# A Nanobody on the Surface of Ribonuclease H

The surface covered by this binder was a mixed one: strand edges, helix faces and connecting loops, with greasy and aromatic patches set among charged side chains. It belonged to ribonuclease H, an enzyme that cuts the RNA strand of RNA-DNA hybrids. The binder was a nanobody, a single antibody domain that reaches its target mainly through three loops, CDR1 to CDR3. Every structure and outcome below was computed by a prediction model, not measured in an assay.

Target sequence: MKKVSIYTDGACSGNPGDGGWGAILIYGNHEKEVSGFEKDTTNNRMELVAAINALKMLKEPCEVDLYSDSAYLVNGFLQNWVEKWKKNGWKTSNKEEVKNMELWQELDRLSNIHKIRWIKVKGHSDNEYNNRCDKLATDEIKKNSKK

Starting binder sequence: QVQLVESGGGLVQPGGSLRLSCAASGSIVSTNTMGWYRQAPGKQRELVAHIFALGGTNYADSVKGRFTISRDNAKNTVYLQMNSLKPEDTAVYYCNEVTWSLPPTPGSDVSDSDSWGQGTQVTVSS

Here is the predicted structure of the unmutated complex.
Amino acid sequence: MKKVSIYTDGACSGNPGDGGWGAILIYGNHEKEVSGFEKDTTNNRMELVAAINALKMLKEPCEVDLYSDSAYLVNGFLQNWVEKWKKNGWKTSNKEEVKNMELWQELDRLSNIHKIRWIKVKGHSDNEYNNRCDKLATDEIKKNSKK
Amino acid sequence: QVQLVESGGGLVQPGGSLRLSCAASGSIVSTNTMGWYRQAPGKQRELVAHIFALGGTNYADSVKGRFTISRDNAKNTVYLQMNSLKPEDTAVYYCNEVTWSLPPTPGSDVSDSDSWGQGTQVTVSS
Repeated sequence: MKKVSIYTDGACSGNPGDGGWGAILIYGNHEKEVSGFEKDTTNNRMELVAAINALKMLKEPCEVDLYSDSAYLVNGFLQNWVEKWKKNGWKTSNKEEVKNMELWQELDRLSNIHKIRWIKVKGHSDNEYNNRCDKLATDEIKKNSKK
Repeated sequence: QVQLVESGGGLVQPGGSLRLSCAASGSIVSTNTMGWYRQAPGKQRELVAHIFALGGTNYADSVKGRFTISRDNAKNTVYLQMNSLKPEDTAVYYCNEVTWSLPPTPGSDVSDSDSWGQGTQVTVSS
């Protein structure tokens, strides 16, 4: 399997508000940047969307190191939230549907195609790729909100 | 396998409008990121707009505010509404899935192995 590093970040100018996301995919000396804009969204949704859209760029199963500063995204897998939700029918402790359920289900599906390591990074650190993803996300908001 | 057929091009005067269609033979439109590309004579093919499977869009700066990408999942069709057309929009327009092709090894050069349809010609001239 080919090994790919992926950095993702999401941003939102309100709650709800205009959102942007960015990702950088790295394979050897090759890089691919991808980003997008979404109206009437949340920061947590943009974090999930960034990871999903980045993973969907891969046309074959890969080993993926996925770096995100989102505790929400990363803990879904590192703290086994997704595994628990799959066992209890995607319900919270108060029997309500898990927020962003369809996005989490898609991430679970992608994690069964690719071999993913979920890696928490510190936001606004000296990690240049994470900083570039943040800029991609915020630039999407700036470009699309000035209309 | 899945075939993509572009249509809706033509000759139009500056300031005019056209709507391009991309019909797919499968469910690729609802499950994948789809994009419109264009290639002018002597230039490289460029991505001008794309629409993500989860919603959301991205536009090249040169077309933002003038072009709108949309889709109809029931018809497996992607659209590009082009308004306020300019002579520099003259190109063959193509639709395709937006993906990243990986080389065989990390150190080898990436080659574009994606297949492309015939496209649809858009000509903006008086």

Residues are numbered sequentially along each chain, not by an antibody scheme. In the starting model, binder Trp100 in CDR3 lay across target Leu25, Ile26, Tyr27, His30, Glu31, Lys32 and Met57. In CDR2, binder Phe52 met target Trp21, Val34, Ser35, Gly36 and Asn53, while binder Leu54 met target Val49, Ile52 and Leu103. Each candidate below was built from the best design so far.

## 1. Phenylalanine 52 to leucine, threonine 99 to isoleucine

The predicted effect of this pair of swaps on binding was strongly unfavorable, so neither was kept. Binder Phe52 had filled a CDR2 contact with target Trp21 and its neighbors, and binder Thr99, in CDR3, had touched target Lys59. The new side chains could not be placed reliably, so the contacts do not explain the result or divide the blame.

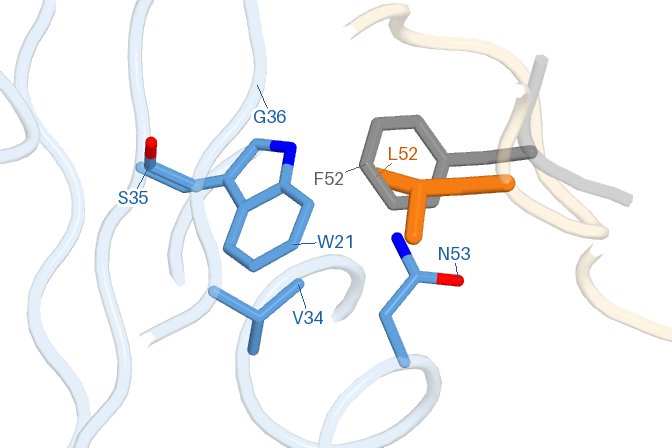
Phenylalanine 52 to leucine near target Trp21, Val34, Ser35, Gly36 and Asn53, with the old side chain gray, the new one orange and the target's residues blue. Each close-up shows one of several predicted models, with close polar atoms joined by dashes; the discussion ignores those that don't recur across predictions.

## 2. Threonine 31 to tryptophan, threonine 33 to valine

This CDR1 pair was likely a setback, and the best design so far stayed unchanged. Binder Thr31 had hydrogen-bonded to target Lys56 through its backbone, not its side chain, and binder Thr33 had only brushed target Asn53. Neither new side chain had a trustworthy position, so the cause remained open.

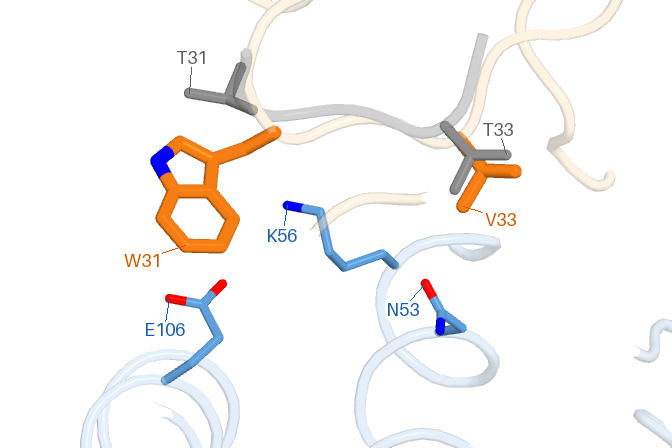
Threonine 31 to tryptophan and threonine 33 to valine near target Asn53, Lys56 and Glu106.

## 3. Glycine 56 to serine

Predicted binding rose with this single CDR2 swap, which was carried forward. Binder Gly56 had made only slight contact with target Phe37. Ser56 hydrogen-bonded to target Trp21 and Glu38 and also lay against Gly36. The likely reason is that serine supplied a small polar side chain where glycine had none. Nearby, binder Asn58 gained a further hydrogen bond to target Ser35.

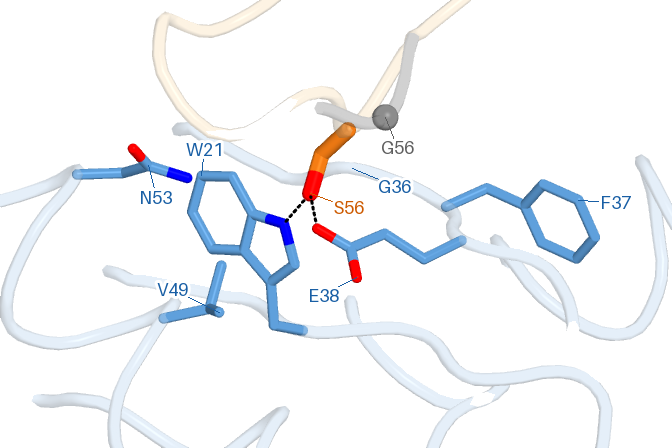
Glycine 56 to serine near target Trp21, Gly36, Phe37, Glu38, Val49 and Asn53.

## 4. Tryptophan 100 to phenylalanine

The predicted effect of this CDR3 swap on binding was strongly favorable, and Phe100 joined the best design so far. It touched the same seven target residues as Trp100 had and kept the paired backbone hydrogen bond with target Met57. Binder Leu102 gained contact with target Glu60, but binder Pro106 and Ser108 lost backbone hydrogen bonds to target His30. These contacts do not account for so large a gain.

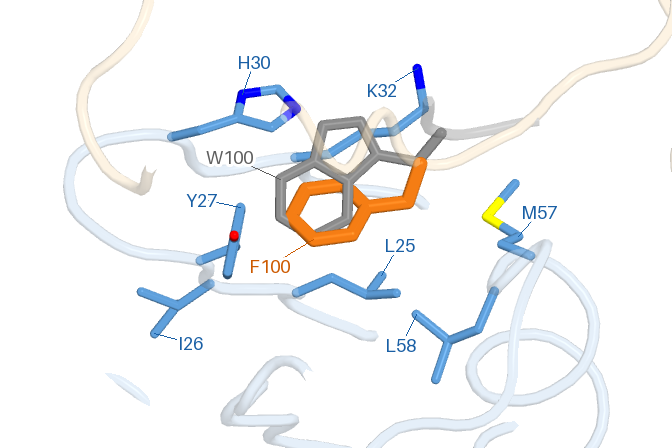
Tryptophan 100 to phenylalanine near target Leu25, Ile26, Tyr27, His30, Lys32, Met57 and Leu58.

## 5. Phenylalanine 100 to arginine

This swap was likely a large setback, and Phe100 was retained. The model placed the binder differently: Arg100 formed salt bridges with target Asp9, Glu47 and Asp69 and touched Asn43, leaving the patch around Tyr27 and Met57. Arginine's positive charge was probably drawn to that acidic cluster, at the expense of the original fit.

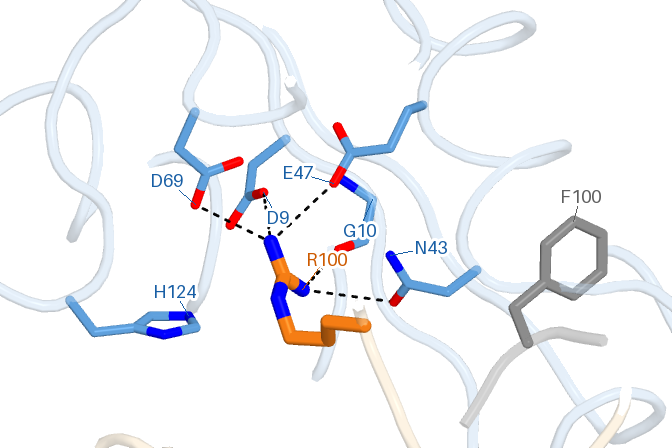
Phenylalanine 100 to arginine near target Asp9, Gly10, Asn43, Glu47, Asp69 and His124, with the old binder laid onto the new pose.

## 6. Phenylalanine 52 to valine, proline 103 to glycine

Predicted binding dropped with this pair, and both swaps were discarded. In CDR2, Val52 still met target Trp21 and Asn53 but lost Val34 and Ser35, as might be expected of a smaller side chain. In CDR3, Gly103 lost the backbone hydrogen bonds that Pro103 had made to target Lys2 and Tyr27, along with its contact against Tyr27. Binder Pro106 gained contact with target His30, but Ser56 lost Glu38. The two swaps' shares cannot be separated.

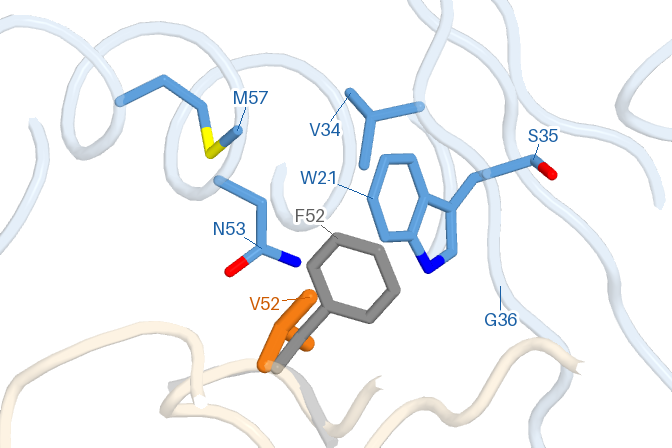
Phenylalanine 52 to valine near target Trp21, Val34, Ser35, Gly36, Asn53 and Met57.

## 7. Phenylalanine 100 to leucine

The predicted effect of this lone swap on binding was strongly unfavorable, so Phe100 stayed. Leu100 kept the backbone pairing with target Met57 and still touched Leu25, Lys32 and Met57, but it lost Ile26, Tyr27, His30 and Glu31. Leucine is greasy but not aromatic, and that probably left this broad patch poorly covered.

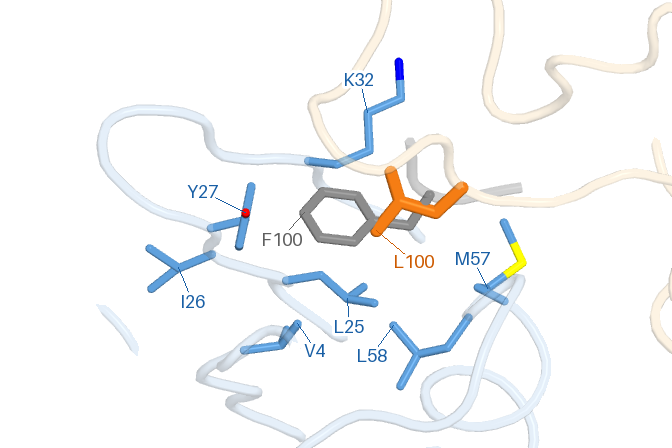
Phenylalanine 100 to leucine near target Val4, Leu25, Ile26, Tyr27, Lys32, Met57 and Leu58.

## 8. Glycine 55 to threonine

This CDR2 swap was likely a wash, and Gly55 was kept. Thr55 hydrogen-bonded to target Glu38, which Gly55 had only grazed, and binder Tyr59 gained a backbone hydrogen bond to target Lys143. Binder Asn58, however, lost a hydrogen bond to target Ser35. The gains and the loss may roughly have canceled.

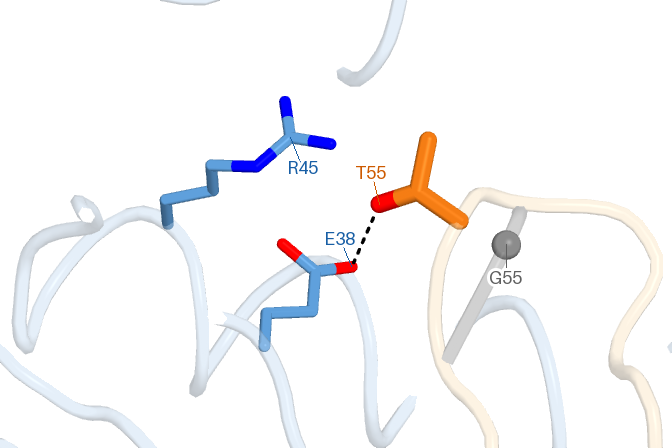
Glycine 55 to threonine near target Glu38 and Arg45.

## 9. Phenylalanine 100 to valine, aspartate 112 to serine

Predicted binding dropped sharply with this CDR3 pair, and neither swap was adopted. Val100 touched only target Leu25 and Lys32, and the backbone pairing with Met57 disappeared. Residue 112 had no lasting contact with the target before or after. The small, non-aromatic valine probably covered too little of the patch, although the pair was not tested apart.

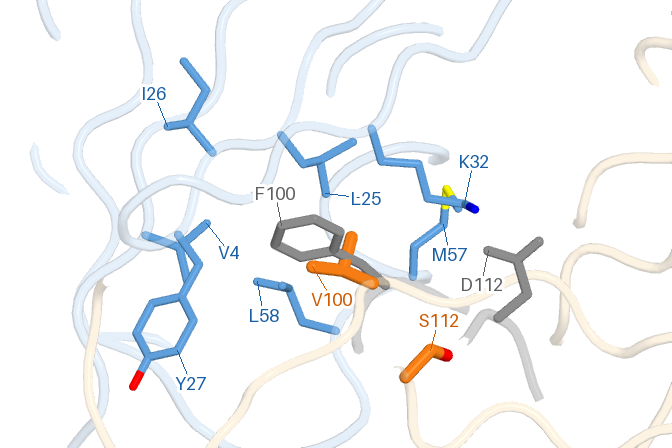
Phenylalanine 100 to valine and aspartate 112 to serine near target Val4, Leu25, Ile26, Tyr27, Lys32, Met57 and Leu58.

## 10. Serine 56 to threonine, threonine 105 to isoleucine

The predicted effect of this pair on binding was unfavorable, so Ser56 and Thr105 remained. Thr56 lost the hydrogen bonds to target Trp21 and Glu38, keeping only contact with Glu38. Binder Thr57 also lost its backbone pairing with target Phe37. Since threonine retains a hydroxyl, its extra bulk may have been the difficulty. Ile105 lost a minor contact with target Tyr27, and its share is unknown.

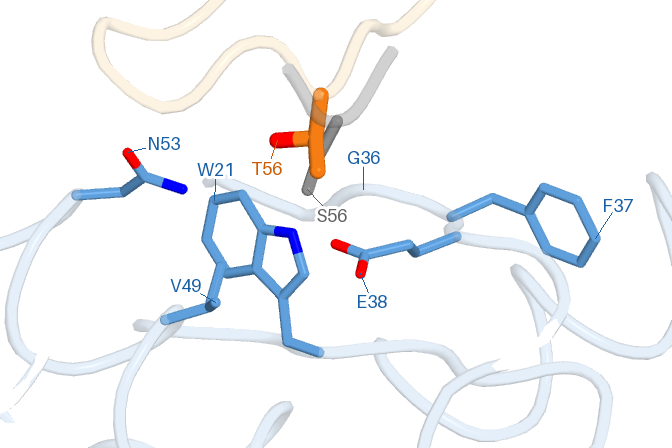
Serine 56 to threonine near target Trp21, Gly36, Phe37, Glu38, Val49 and Asn53.

## 11. Proline 106 to asparagine

This single CDR3 swap was likely a setback, and Pro106 was kept. Proline had rested against target Tyr27; polar Asn106 made no lasting contact, and that lost packing is a plausible cause. Around it, binder Leu102 lost its backbone hydrogen bond to target Lys2 and its contact with Glu60, and binder Phe100 lost Glu31. Binder Pro104 gained contact with target His30.

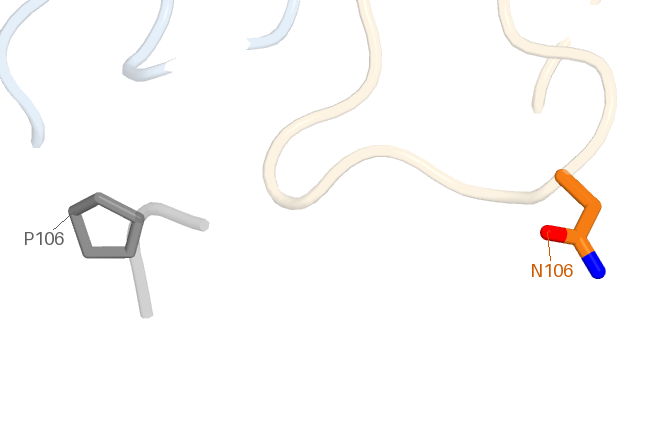
Proline 106 to asparagine, with the old binder laid onto the new pose and no target residue close enough to be drawn.

## 12. Serine 56 to arginine, threonine 105 to phenylalanine

Predicted binding dropped sharply with this pair, and the best design so far was unchanged. Arginine brought length and positive charge to a CDR2 position where serine had bonded to target Trp21 and Glu38. Neither new side chain was modelled dependably, so no contact explains the fall, and the swaps cannot be judged separately.

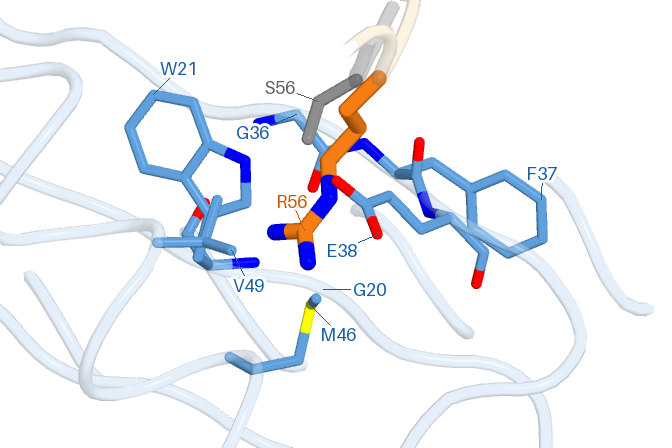
Serine 56 to arginine near target Gly20, Trp21, Gly36, Phe37, Glu38, Met46 and Val49, with the variant laid onto the earlier design's pose.

## 13. Phenylalanine 52 to leucine, valine 110 to proline

The predicted effect of this pair on binding was unfavorable, and both swaps were dropped. Leu52 kept target Trp21 and Val34 but lost Ser35 and Asn53, while binder Ser56 lost its hydrogen bond to Trp21. In CDR3, Pro110 still touched target His30, as Val110 had. Leucine's smaller, non-aromatic side chain may have filled the CDR2 contact less well, but proline's part is unresolved.

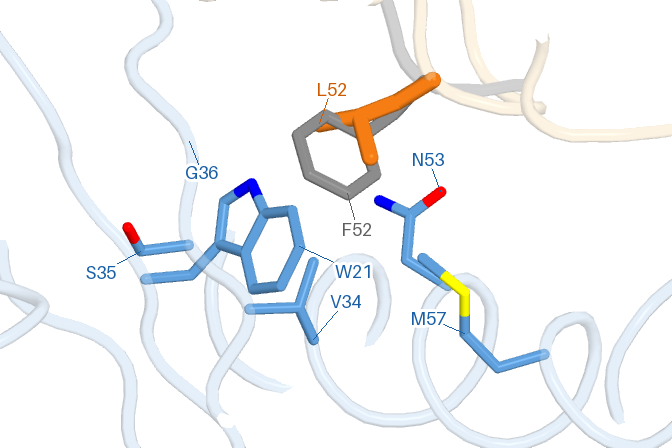
Phenylalanine 52 to leucine near target Trp21, Val34, Ser35, Gly36, Asn53 and Met57.

## 14. Leucine 54 to phenylalanine, threonine 99 to arginine

This pair was likely an improvement, and both swaps were carried forward. In CDR2, Phe54 kept target Ile52 and Leu103, gave up Val49, and added Glu102, Glu106 and a backbone hydrogen bond to Arg45. In CDR3, Arg99 stayed against target Lys59, as Thr99 had, despite the like charge. Phenylalanine's larger surface may have helped, though the pair was not separated. Binder Ala53 and Ser108 also gained backbone hydrogen bonds, to target Asn53 and His30.

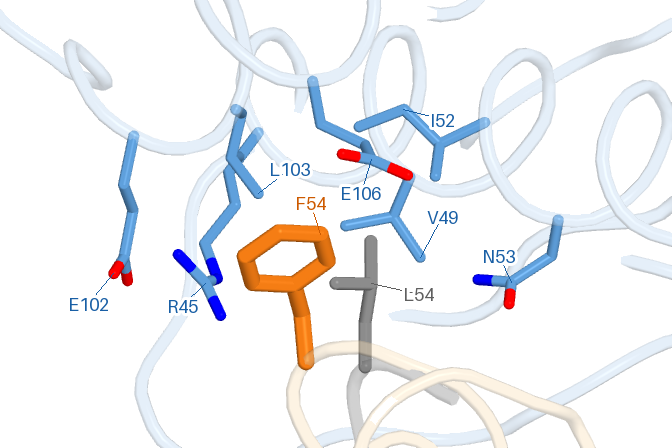
Leucine 54 to phenylalanine near target Arg45, Val49, Ile52, Asn53, Glu102, Leu103 and Glu106.

## 15. Threonine 31 to glutamate, phenylalanine 100 to arginine

Predicted binding dropped sharply with this pair, and neither swap was kept. The binder again took a different pose, with Arg100 in salt bridges to target Asp9 and Asp69, while Glu31 held no lasting contact. Attraction between arginine and the acidic residues probably contributed again, and Glu31's own effect stayed hidden.

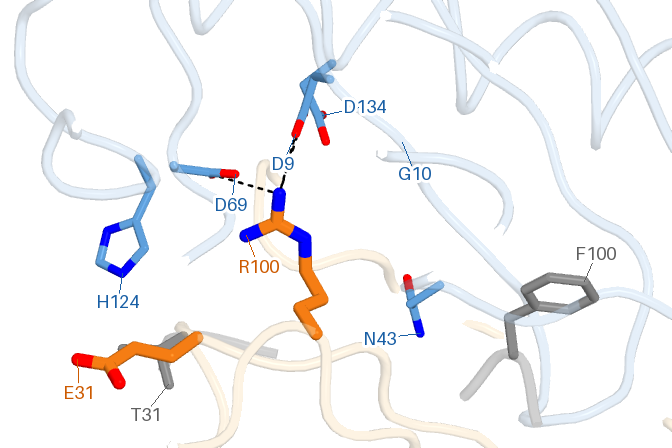
Threonine 31 to glutamate and phenylalanine 100 to arginine near target Asp9, Gly10, Asn43, Asp69, His124 and Asp134, with the old binder laid onto the new pose.

## 16. Asparagine 58 to glutamine, valine 98 to leucine

The predicted effect of this pair on binding was favorable, and both swaps entered the best design so far. In CDR2, Gln58 still hydrogen-bonded to target Ser35 and now rested against it, but lost the bond to Glu140. In CDR3, Leu98 stayed on target Met57, as Val98 had. Binder Asp61 gained a salt bridge with target Lys143, an attraction of opposite charges that may have helped. Which swap mattered more is unknown.

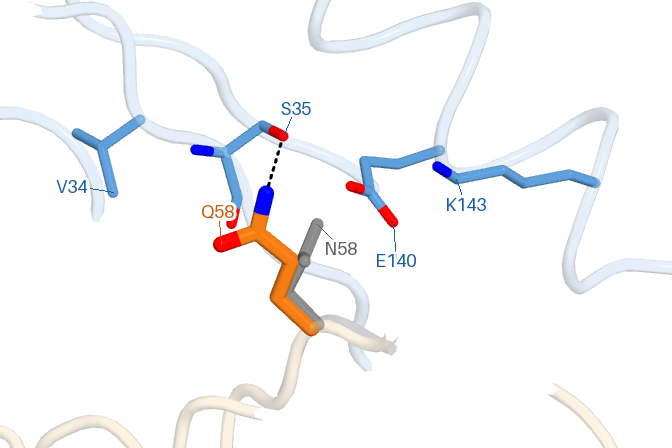
Asparagine 58 to glutamine near target Val34, Ser35, Glu140 and Lys143.

## The final design and what the target wants

The last candidate was the best overall, with predicted binding far better than the starting design's. It carried Phe54, Ser56, Gln58, Leu98, Arg99 and Phe100.

Final binder sequence: QVQLVESGGGLVQPGGSLRLSCAASGSIVSTNTMGWYRQAPGKQRELVAHIFAFGSTQYADSVKGRFTISRDNAKNTVYLQMNSLKPEDTAVYYCNELRFSLPPTPGSDVSDSDSWGQGTQVTVSS

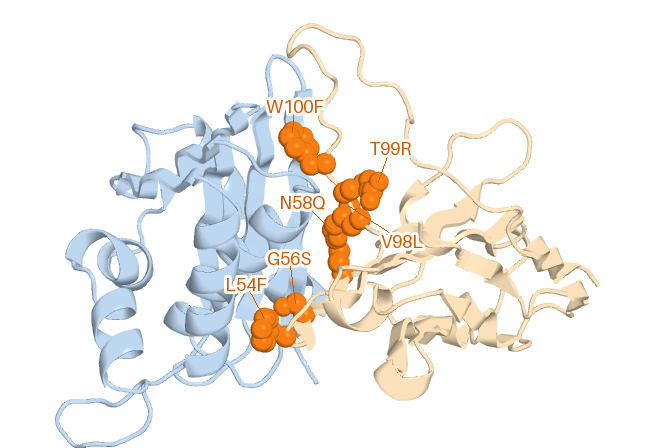
The whole final complex, with the target pale blue, the binder pale orange and the side chains that differ from the start shown as orange spheres.

The clearest lesson concerned binder position 100. The predictions favored an aromatic side chain there, phenylalanine above tryptophan, against the target patch from Leu25 to Lys32 and Met57. Leucine alone fared far worse, as did valine in a pair. Arginine should be avoided: both times it was tried, the modelled binder moved toward acidic target residues.

In CDR2, the predictions favored small, polar serine at position 56, beside target Trp21 and Glu38; threonine and arginine fared worse, though only in pairs. Phenylalanine is the safer choice at 52, since leucine and valine never helped, again only in pairs. A large aromatic at 54, near target Ile52 and Leu103, and a polar glutamine at 58, near Ser35, looked favorable, but each arrived with a partner swap.

In CDR3, proline at 106 suited target Tyr27 better than asparagine did, and proline at 103 is worth keeping, with less certainty. A greasy side chain at 98 fits target Met57. Acidic binder residues suit the target's lysines: in the final model, Glu97 paired with Lys59 and Asp61 with Lys143.